Minibinder variants against the ribonuclease P protein component

An arginine on one of the target's strands sat between a loop and a helix of the starting minibinder, in contact with both. The target was the ribonuclease P protein component from Nitrospirota, and the binder was 78 residues long.

Target sequence: MGCGEETPPCPMTPNTHRGDGIFLRSSRDIQIVKQHGRRMSTGLFNLLAYKMDDAPSRVGIIVGKRFGNAVRRNRAKRVFRELVRQLYPDLVAGRGLLVFPKRDALLQSREGLVQAWRTSLERLHLLRSRAC

Starting binder sequence: QFPDEFDVEELDARSYRRLRRDARRFIRRNGFSFERFMRRVERRARGASEEEYYRIFGLMMFDFLIEYFMGEFEKDQQ

Predicted complex (target, then binder):
């Protein structure tokens, strides 16, 4: 007898995929989120979030040339990739997010940056409920 | 510690006034004309209700922040 119907998987389980399973890189999807996303600004980054109805949520990290030189831009990308990975297990499904780091983000402690990211996700209702 | 935040969909009269003051300071500090920015806001918000006006201002300020920090998207130039 095969497995019967199970309750939907709780999003408490870490999402580990090979490839670009958590990062948003498609130009088409980036433009959709840019055009329609709910906009929230902090002192450390700008954030857009849009309901895409895709099963996994994906987060794009956009660092433009005015941020700084290539060394600073690559550091910002690394810092924010780790930030996104850390909270991804708690992120609701079905969302496209874009985050635009500000220069001051590189001056923050890791703990301060994590708290700012968590607070923003919480305010936008993007964190999973424990009631799952 | 955390700088002031704004959420475009949550702007009201009080948060708008705070954002407007911060925007004026930011735009002028970075060498741009707040007066020209506001003329663009007023043109786009022509005929808007009060709530629509706050949203349009917030949208334009947010997009200004993105453009300032990003510069531009690199088309096929990486």
């Amino acid at each position: 007898m095969g497995c019967g119907e199970e309750t939907p998987p709780c999003p408490m389980t870490p999402n580990t995929h090979r490839g670009d399973g958590i990062f948003l890189r498609s130009s088409r999807d980036i433009q959709i989120v840019k055009q329609h996303g709910r906009r929230m600004s902090t002192g450390l980054f700008n954030l857009l979030a849009y309901k895409m109805d895709d099963a996994p949520s994906r987060v794009g990290i956009i660092v433009g040339k005015r941020f700084g030189n290539a060394v600073r831009r690559n550091r910002a990308k690394r810092v924010f990739r780790e930030l996104v990975r850390q909270l991804y297990p708690d992120l609701v499904a079905g969302r496209g997010l874009l985050v635009f780091p500000k220069r001051d983000a590189l001056l923050q402690s890791r703990e301060g940056l994590v708290q700012a990211w968590r607070t923003s996700l919480e305010r936008l209702h993007l964190l999973r409920s424990r009631a799952c | 510690q955390f700088p002031d935040e704004f959420d475009v969909e949550e702007l009201d009269a009080r948060s708008y006034r705070r954002l407007r003051r911060d925007a004026r300071r930011f735009i002028r500090r970075n060498g741009f004309s707040f007066e020209r920015f506001m003329r663009r806001v007023e043109r786009r918000a022509r005929g808007a209700s009060e709530e629509e006006y706050y949203r349009i201002f917030g949208l334009m300020m947010f997009d200004f922040l993105i453009e300032y920090f990003m510069g531009e998207f690199e088309k096929d130039q990486q």

All structures and binding outcomes here were computed, and none was measured. Each step mutated the parent sequence, meaning the best binder up to that point.

Step 1 put glycine in place of Asp4, which improved predicted affinity and was carried forward. The aspartate in this loop had grazed target Gly43, whereas glycine grazed target Ser41. The pose shifted: binder Tyr68 gained a backbone hydrogen bond to target Arg66, and binder Met70 lost one to target Lys65. A more flexible loop may have let the binder settle differently.

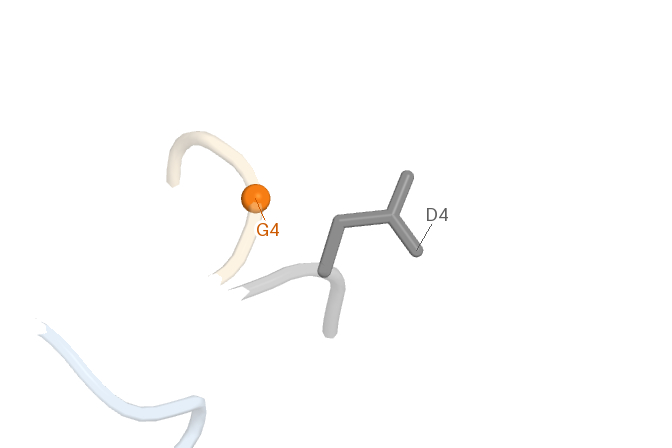
Glycine in place of Asp4, with the old binder laid onto the new pose, the old side chain gray and the new residue orange; target residues, blue in close-ups, are too distant to appear. These views use one predicted model apiece and draw its polar contacts as dashes; the discussion ignores those that don't recur across predictions.

Upon step 2, tyrosine in place of Phe62 and methionine in place of Leu65, the complex was predicted to form far less readily, and the parent stayed. In the third helix, Phe62 had nestled against target Arg39, Met40, Ser41, Asn46 and Leu48, while Leu65 only brushed Asn46. The variant could not be placed reliably. An added hydroxyl may have crowded a snug site, although the methionine could also have contributed.

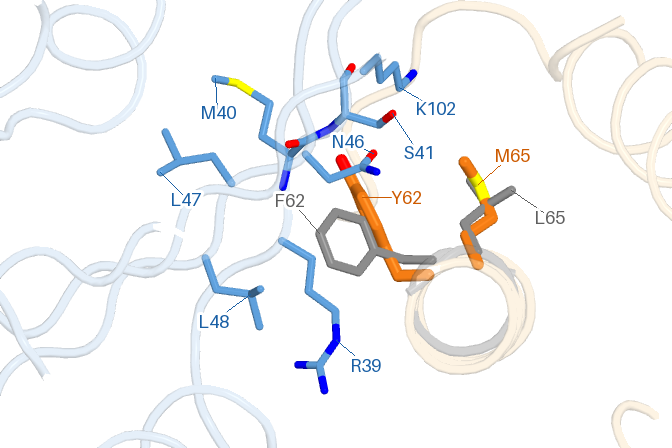
Tyrosine in place of Phe62 and methionine in place of Leu65, laid onto the parent's pose beside target Arg39, Met40, Ser41, Asn46 and Leu48.

Step 3 tried aspartate in place of both Phe2 and Phe62, and the prediction was, in short, far worse. Loop residue Phe2 had rested on target Lys102, and Phe62 on the target's strands. No dependable pose emerged, and both mutations were dropped. Burying a carboxylate where a ring had been was probably costly, but neither change was tested alone.

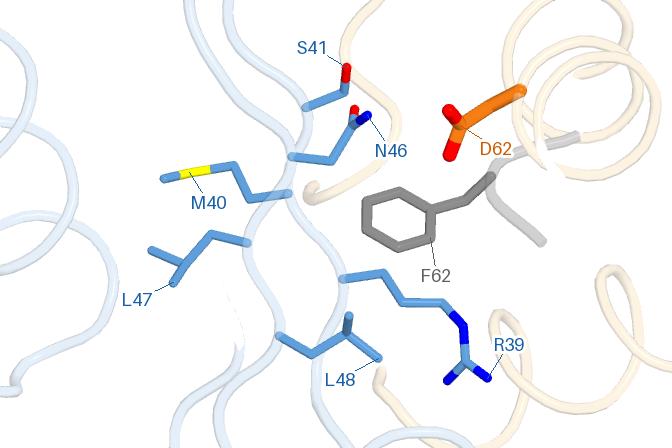
Aspartate in place of Phe62, laid onto the parent's pose among target Arg39, Met40, Ser41, Asn46 and Leu48.

For step 4, tyrosine in place of Glu9, binding was expected to be far weaker than that of the parent sequence, which was kept. Both residues leaned on target Arg38 from the loop, but binder Asp7 lost contact with target Met40. Removing a negative charge beside the arginine may have mattered, even though Glu9 had formed no salt bridge.

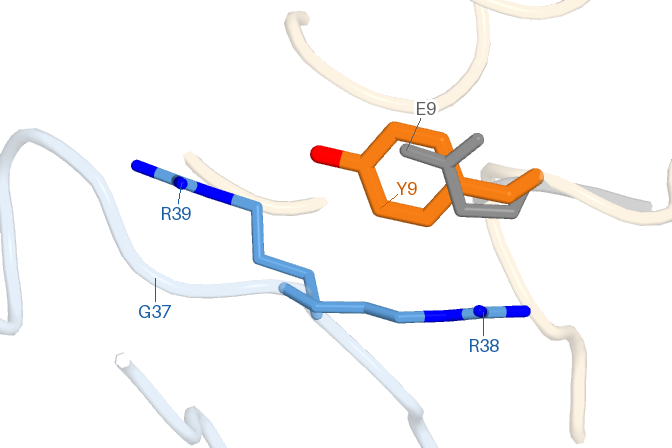
Tyrosine in place of Glu9, with target Gly37, Arg38 and Arg39.

With arginine in place of Glu72 at step 5, the modelled grip was far looser than before, and the mutation was discarded. The glutamate, in the loop after the third helix, had lain against target Lys65. The variant's position was uncertain, so repulsion from target Lys65 and Arg66 remained only a plausible explanation.

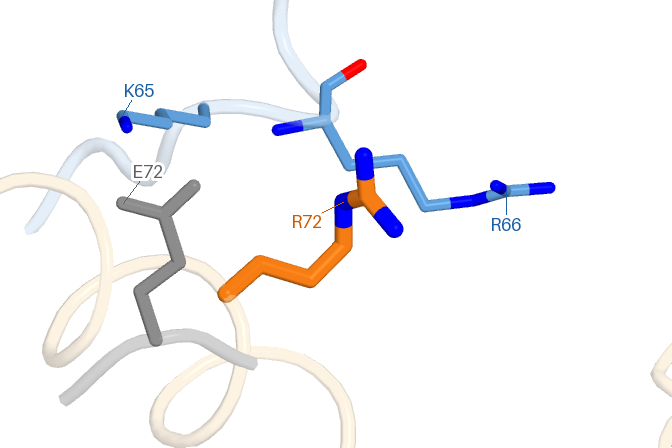
Arginine in place of Glu72, with target Lys65 and Arg66.

Step 6 set valine in place of Phe6 and isoleucine in place of Phe32 against the parent, which kept its place by a large predicted margin. Valine preserved the loop's backbone hydrogen bond with target Ser41 but lost the ring's packing there. Neither residue at position 32 touched the target steadily. As the pose moved, binder Glu5 reached target Met40 and Thr119, while binder Asp7 and Glu9 came away from target Met40 and Arg38, respectively. The contacts pointed toward position 6 without isolating it.

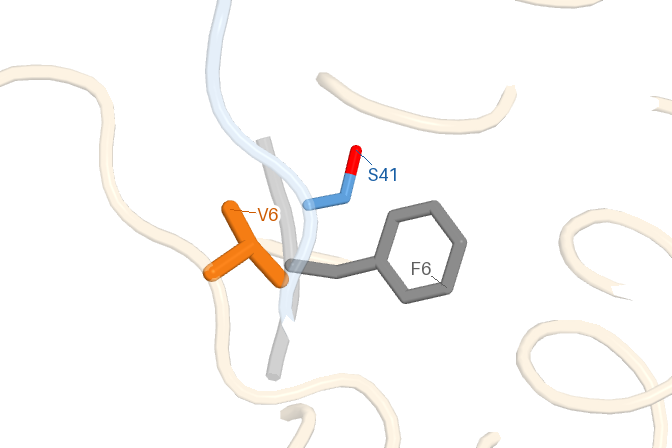
Valine in place of Phe6, with target Ser41.

Step 7, glutamate in place of Phe69 and aspartate in place of Phe73, improved predicted affinity and gave the new parent. Near the end of the third helix, Glu69 retained the backbone hydrogen bond with target Arg66, added one with Lys65 and hydrogen-bonded to Asn46. In the fourth helix, Phe73 had made no lasting contact in the parent, whereas Asp73 formed a salt bridge with target Lys65. Binder Gln1 also settled against target Lys102. Acids seemed to suit this basic patch, though their separate contributions were unresolved.

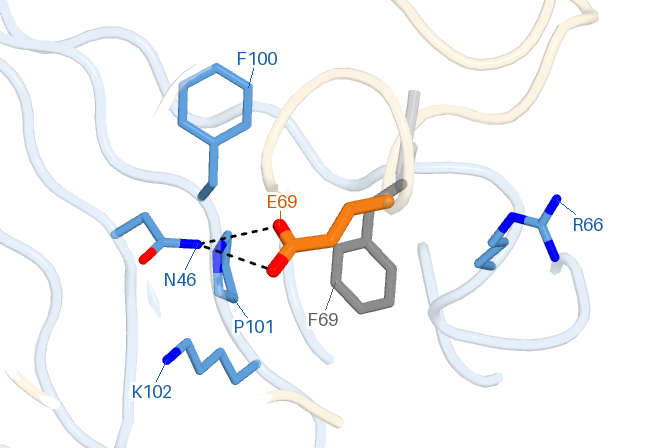
Glutamate in place of Phe69, with target Asn46, Arg66, Phe100 and Lys102.

Upon step 8, tryptophan in place of Asp7 and valine in place of Phe62, the modelled complex formed far less readily, and neither mutation was kept. Tryptophan lay against target Met40, Ser120 and Arg123 but gave up the loop aspartate's salt bridge with Arg38. Valine reached only target Arg39, apparently too small to cover the ring's site. Binder Glu10 switched its salt bridge from target Arg38 to Arg123, and binder Gln1 lost its hydrogen bond to target Asp104. Either mutation could have been responsible.

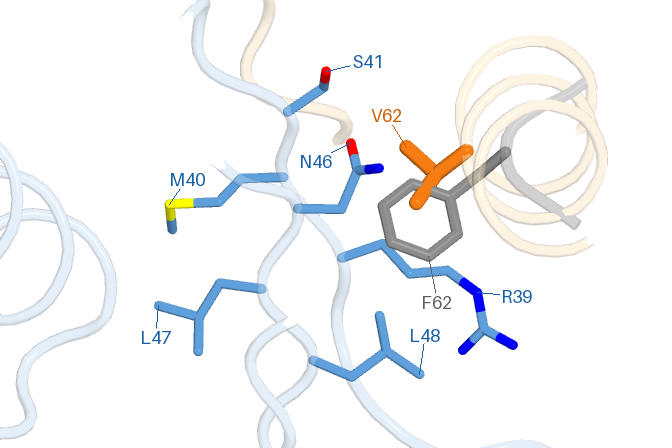
Valine in place of Phe62, with target Arg39, Met40, Ser41, Asn46 and Leu48.

Step 9 put histidine in place of Gln1 and glutamate in place of Asp7, and the computed verdict was far worse. The terminal glutamine had touched target Lys102 and hydrogen-bonded to Asp104 and the backbone of Arg103, while histidine merely skimmed Asp104. Glu7 kept the aspartate's contacts with target Arg38 and Met40. The lost bonds or the longer acid might have mattered, but the contacts did not settle which. The parent stayed.

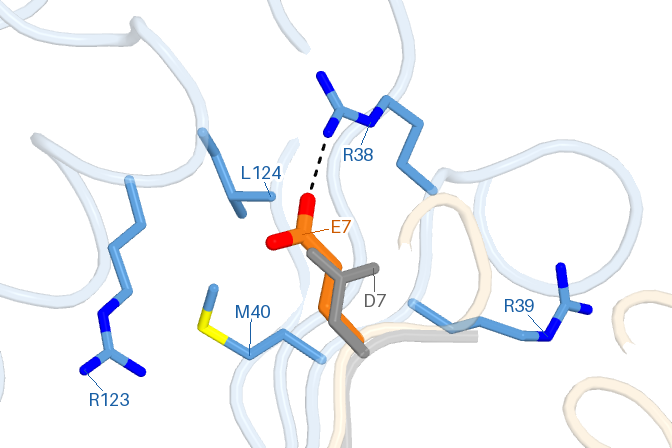
Glutamate in place of Asp7, with target Arg38, Arg39, Met40 and Arg123.

For step 10, alanine in place of Gln1 and arginine in place of Leu59, expected binding was about level with the parent's, and the pair was not adopted. Alanine lost the glutamine's contacts. In the third helix, Arg59 still lay along target Arg39, bringing like charges together, and added a hydrogen bond to the backbone of target Gln35. Either the effects offset each other or Gln1 mattered little, so its lost bonds were an uncertain explanation for step 9.

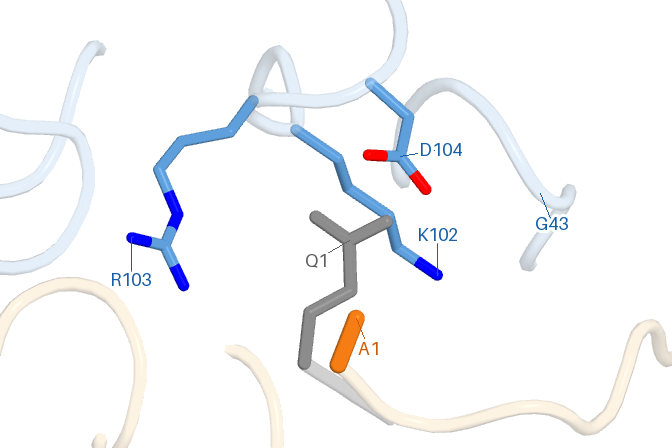
Alanine in place of Gln1, with target Gly43, Lys102, Arg103 and Asp104.

With valine in place of Phe6 and glutamate in place of Asp63 at step 11, the predicted grip was far looser, and the parent was retained. Valine again kept only the backbone bond with target Ser41. In the third helix, Glu63 lost the salt bridge to target Arg39 despite its unchanged charge, suggesting that length mattered. Binder Pro3 moved against target Ser41, and binder Glu5 no longer rested on target Thr42. Both Val6 variants had fared badly, though each carried a second mutation.

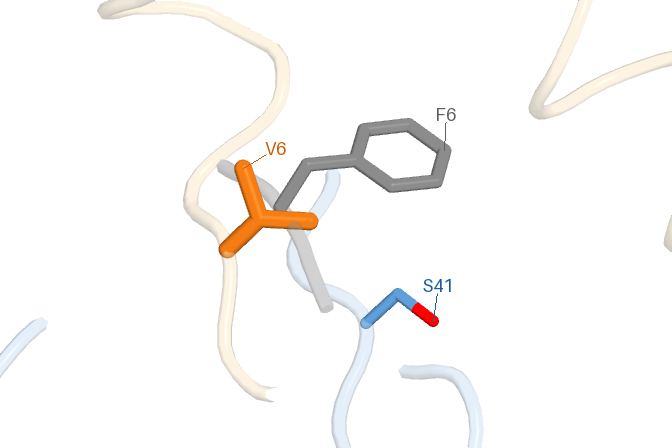
Valine in place of Phe6, beside target Ser41.

Step 12 compared alanine in place of Glu67 and leucine in place of Asp76 with the parent, and the predicted advantage went to the variant, which became the new parent. Neither position, in the third and fourth helices respectively, contacted the target consistently before or after. Binder Asp73 did gain a salt bridge with target Arg66. Any effect was presumably indirect, and the contacts did not show how it arose.

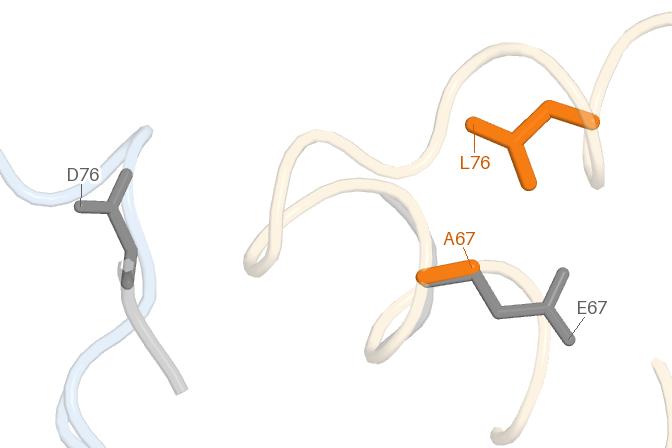
Alanine in place of Glu67 and leucine in place of Asp76, with the old binder laid onto the new pose and no target residue near enough to draw.

Step 13, tyrosine in place of Glu5 and aspartate in place of Val8, greatly weakened predicted affinity and was set aside. Tyrosine stayed on target Thr42 and reached Met40 and Arg123, but lost the hydrogen bond to the Gly43 backbone. Asp8 kept valine's contacts with target Arg39 and added a hydrogen bond to its backbone, while binder Glu9 gained a salt bridge with target Arg38. These gains left the result poorly explained. Aspartate may have suited the loop's strand-like pairing less well than valine.

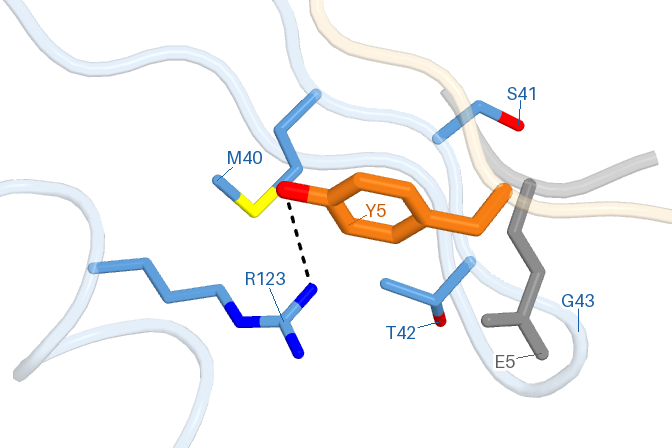
Tyrosine in place of Glu5, with target Met40, Thr42, Gly43 and Arg123.

Upon step 14, glutamine in place of Tyr68 and tyrosine in place of Glu69, the complex was predicted to form less readily, so the parent stood. Tyr68 had lain against target Arg66 and made a backbone hydrogen bond to it, whereas glutamine hardly reached it. Tyr69 kept the backbone bonds and met target Phe67, Lys102 and Arg103, but lost the hydrogen bond to Asn46. Binder Asp73 also lost its bridge to target Arg66. The new ring's contacts apparently did not repay these losses.

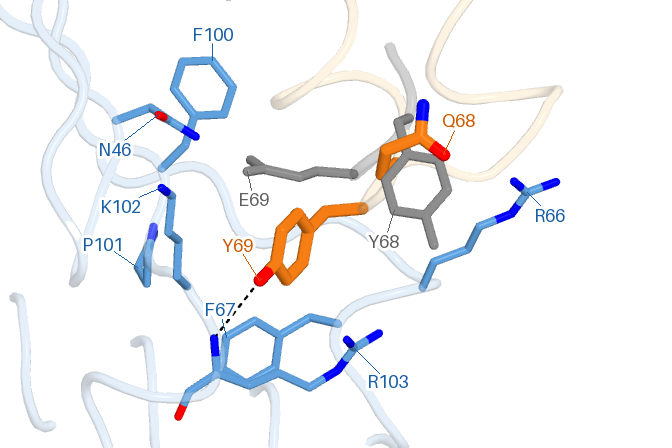
Glutamine in place of Tyr68 and tyrosine in place of Glu69, with target Asn46, Arg66, Phe67, Lys102 and Arg103.

Step 15 put alanine in place of Glu5, and the prediction was, in a word, neutral. Alanine only brushed target Ser41 and Thr42 and lacked the hydrogen bond to Gly43. That bond therefore seemed dispensable, and its loss was unlikely to explain step 13. The parent kept Glu5.

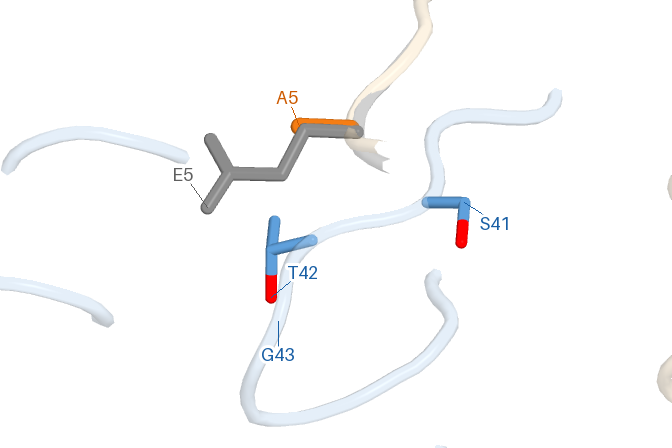
Alanine in place of Glu5, with target Ser41, Thr42 and Gly43.

For step 16, phenylalanine in place of Tyr68 and aspartate in place of Glu69, binding was expected to be on par with the parent's, and neither was carried forward. Phenylalanine preserved the contacts with target Arg66. Aspartate held the backbone bonds with target Lys65 and Arg66 but not the bond to Asn46. Neither that bond nor the tyrosine hydroxyl appeared essential.

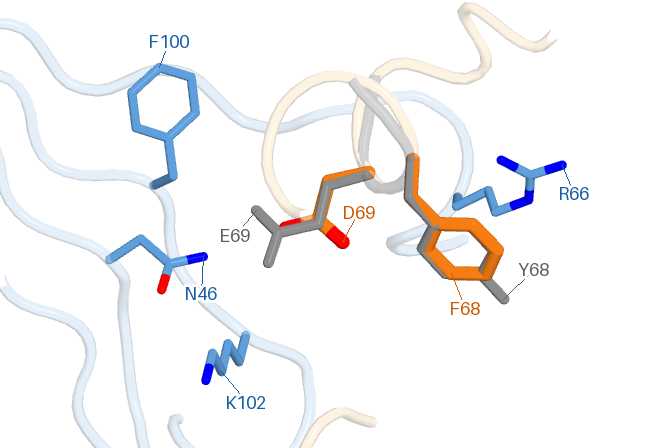
Phenylalanine in place of Tyr68 and aspartate in place of Glu69, with target Asn46, Arg66, Phe100 and Lys102.

With glutamate in place of both Tyr68 and Asp73 at step 17, the modelled grip was about as tight as before, and the parent remained. Glu68 traded the tyrosine's contacts with target Arg66 for a salt bridge, and Glu73 maintained the bridge to the same arginine. Charge pairing seemed able to stand in for an aromatic ring here.

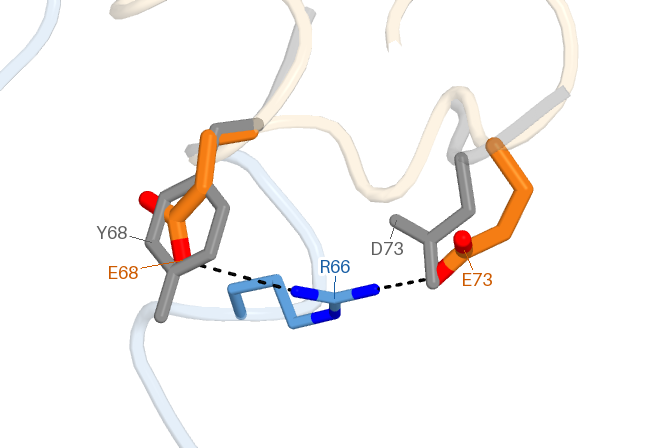
Glutamate in place of both Tyr68 and Asp73, with target Arg66.

Step 18 weighed tyrosine in place of Phe6 and methionine in place of Ile66 against the parent, and the predicted advantage stayed with the parent. Tyrosine reproduced the contacts with target Ser41. In the third helix, Ile66 had spanned target Asn46 and Phe100, while methionine met only Phe100. Binder Phe2 gained contact with target Lys102 and binder Glu5 bridged to target Arg123, but binder Asp7 left target Met40. A poorer fit at position 66 was plausible, though the added hydroxyl could not be excluded.

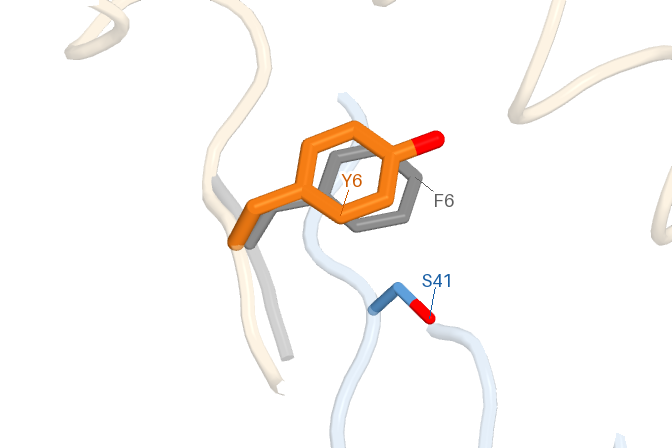
Tyrosine in place of Phe6, with target Ser41.

The best design overall came from step 12 and carried Gly4, Ala67, Glu69, Asp73 and Leu76. It was predicted to bind far better than the start, with a confidently modelled interface.

Final binder sequence: QFPGEFDVEELDARSYRRLRRDARRFIRRNGFSFERFMRRVERRARGASEEEYYRIFGLMMFDFLIAYEMGEDEKLQQ

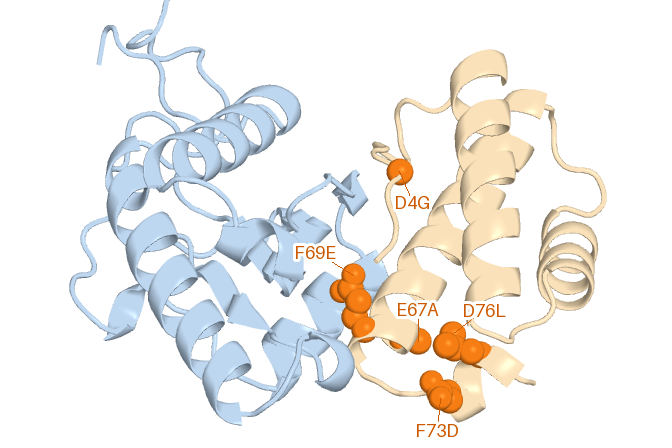
The final complex, with the target pale blue, the binder pale orange and the side chains that differ from the start as orange spheres.

The predictions favored a binder that paired its backbone with target Ser41 and Arg39 through Phe6 and Val8, with glycine at position 4 and acids at 7, 9 and 10 beside target Arg38. In the third helix they favored phenylalanine at 62 against the strands, a short acid at 63 for target Arg39, and hydrophobic Ile66 and Met70 over target Phe100. Near target Lys65 and Arg66, they favored acids at 69, 72 and 73, with a ring or an acid at 68. Position 5 tolerated alanine. The clearest changes to avoid were tyrosine at 9 and arginine at 72. On the evidence of paired mutations only, the predictions also disfavored replacing Phe62, Phe6 or Asp7, lengthening Asp63, and putting aspartate at 8.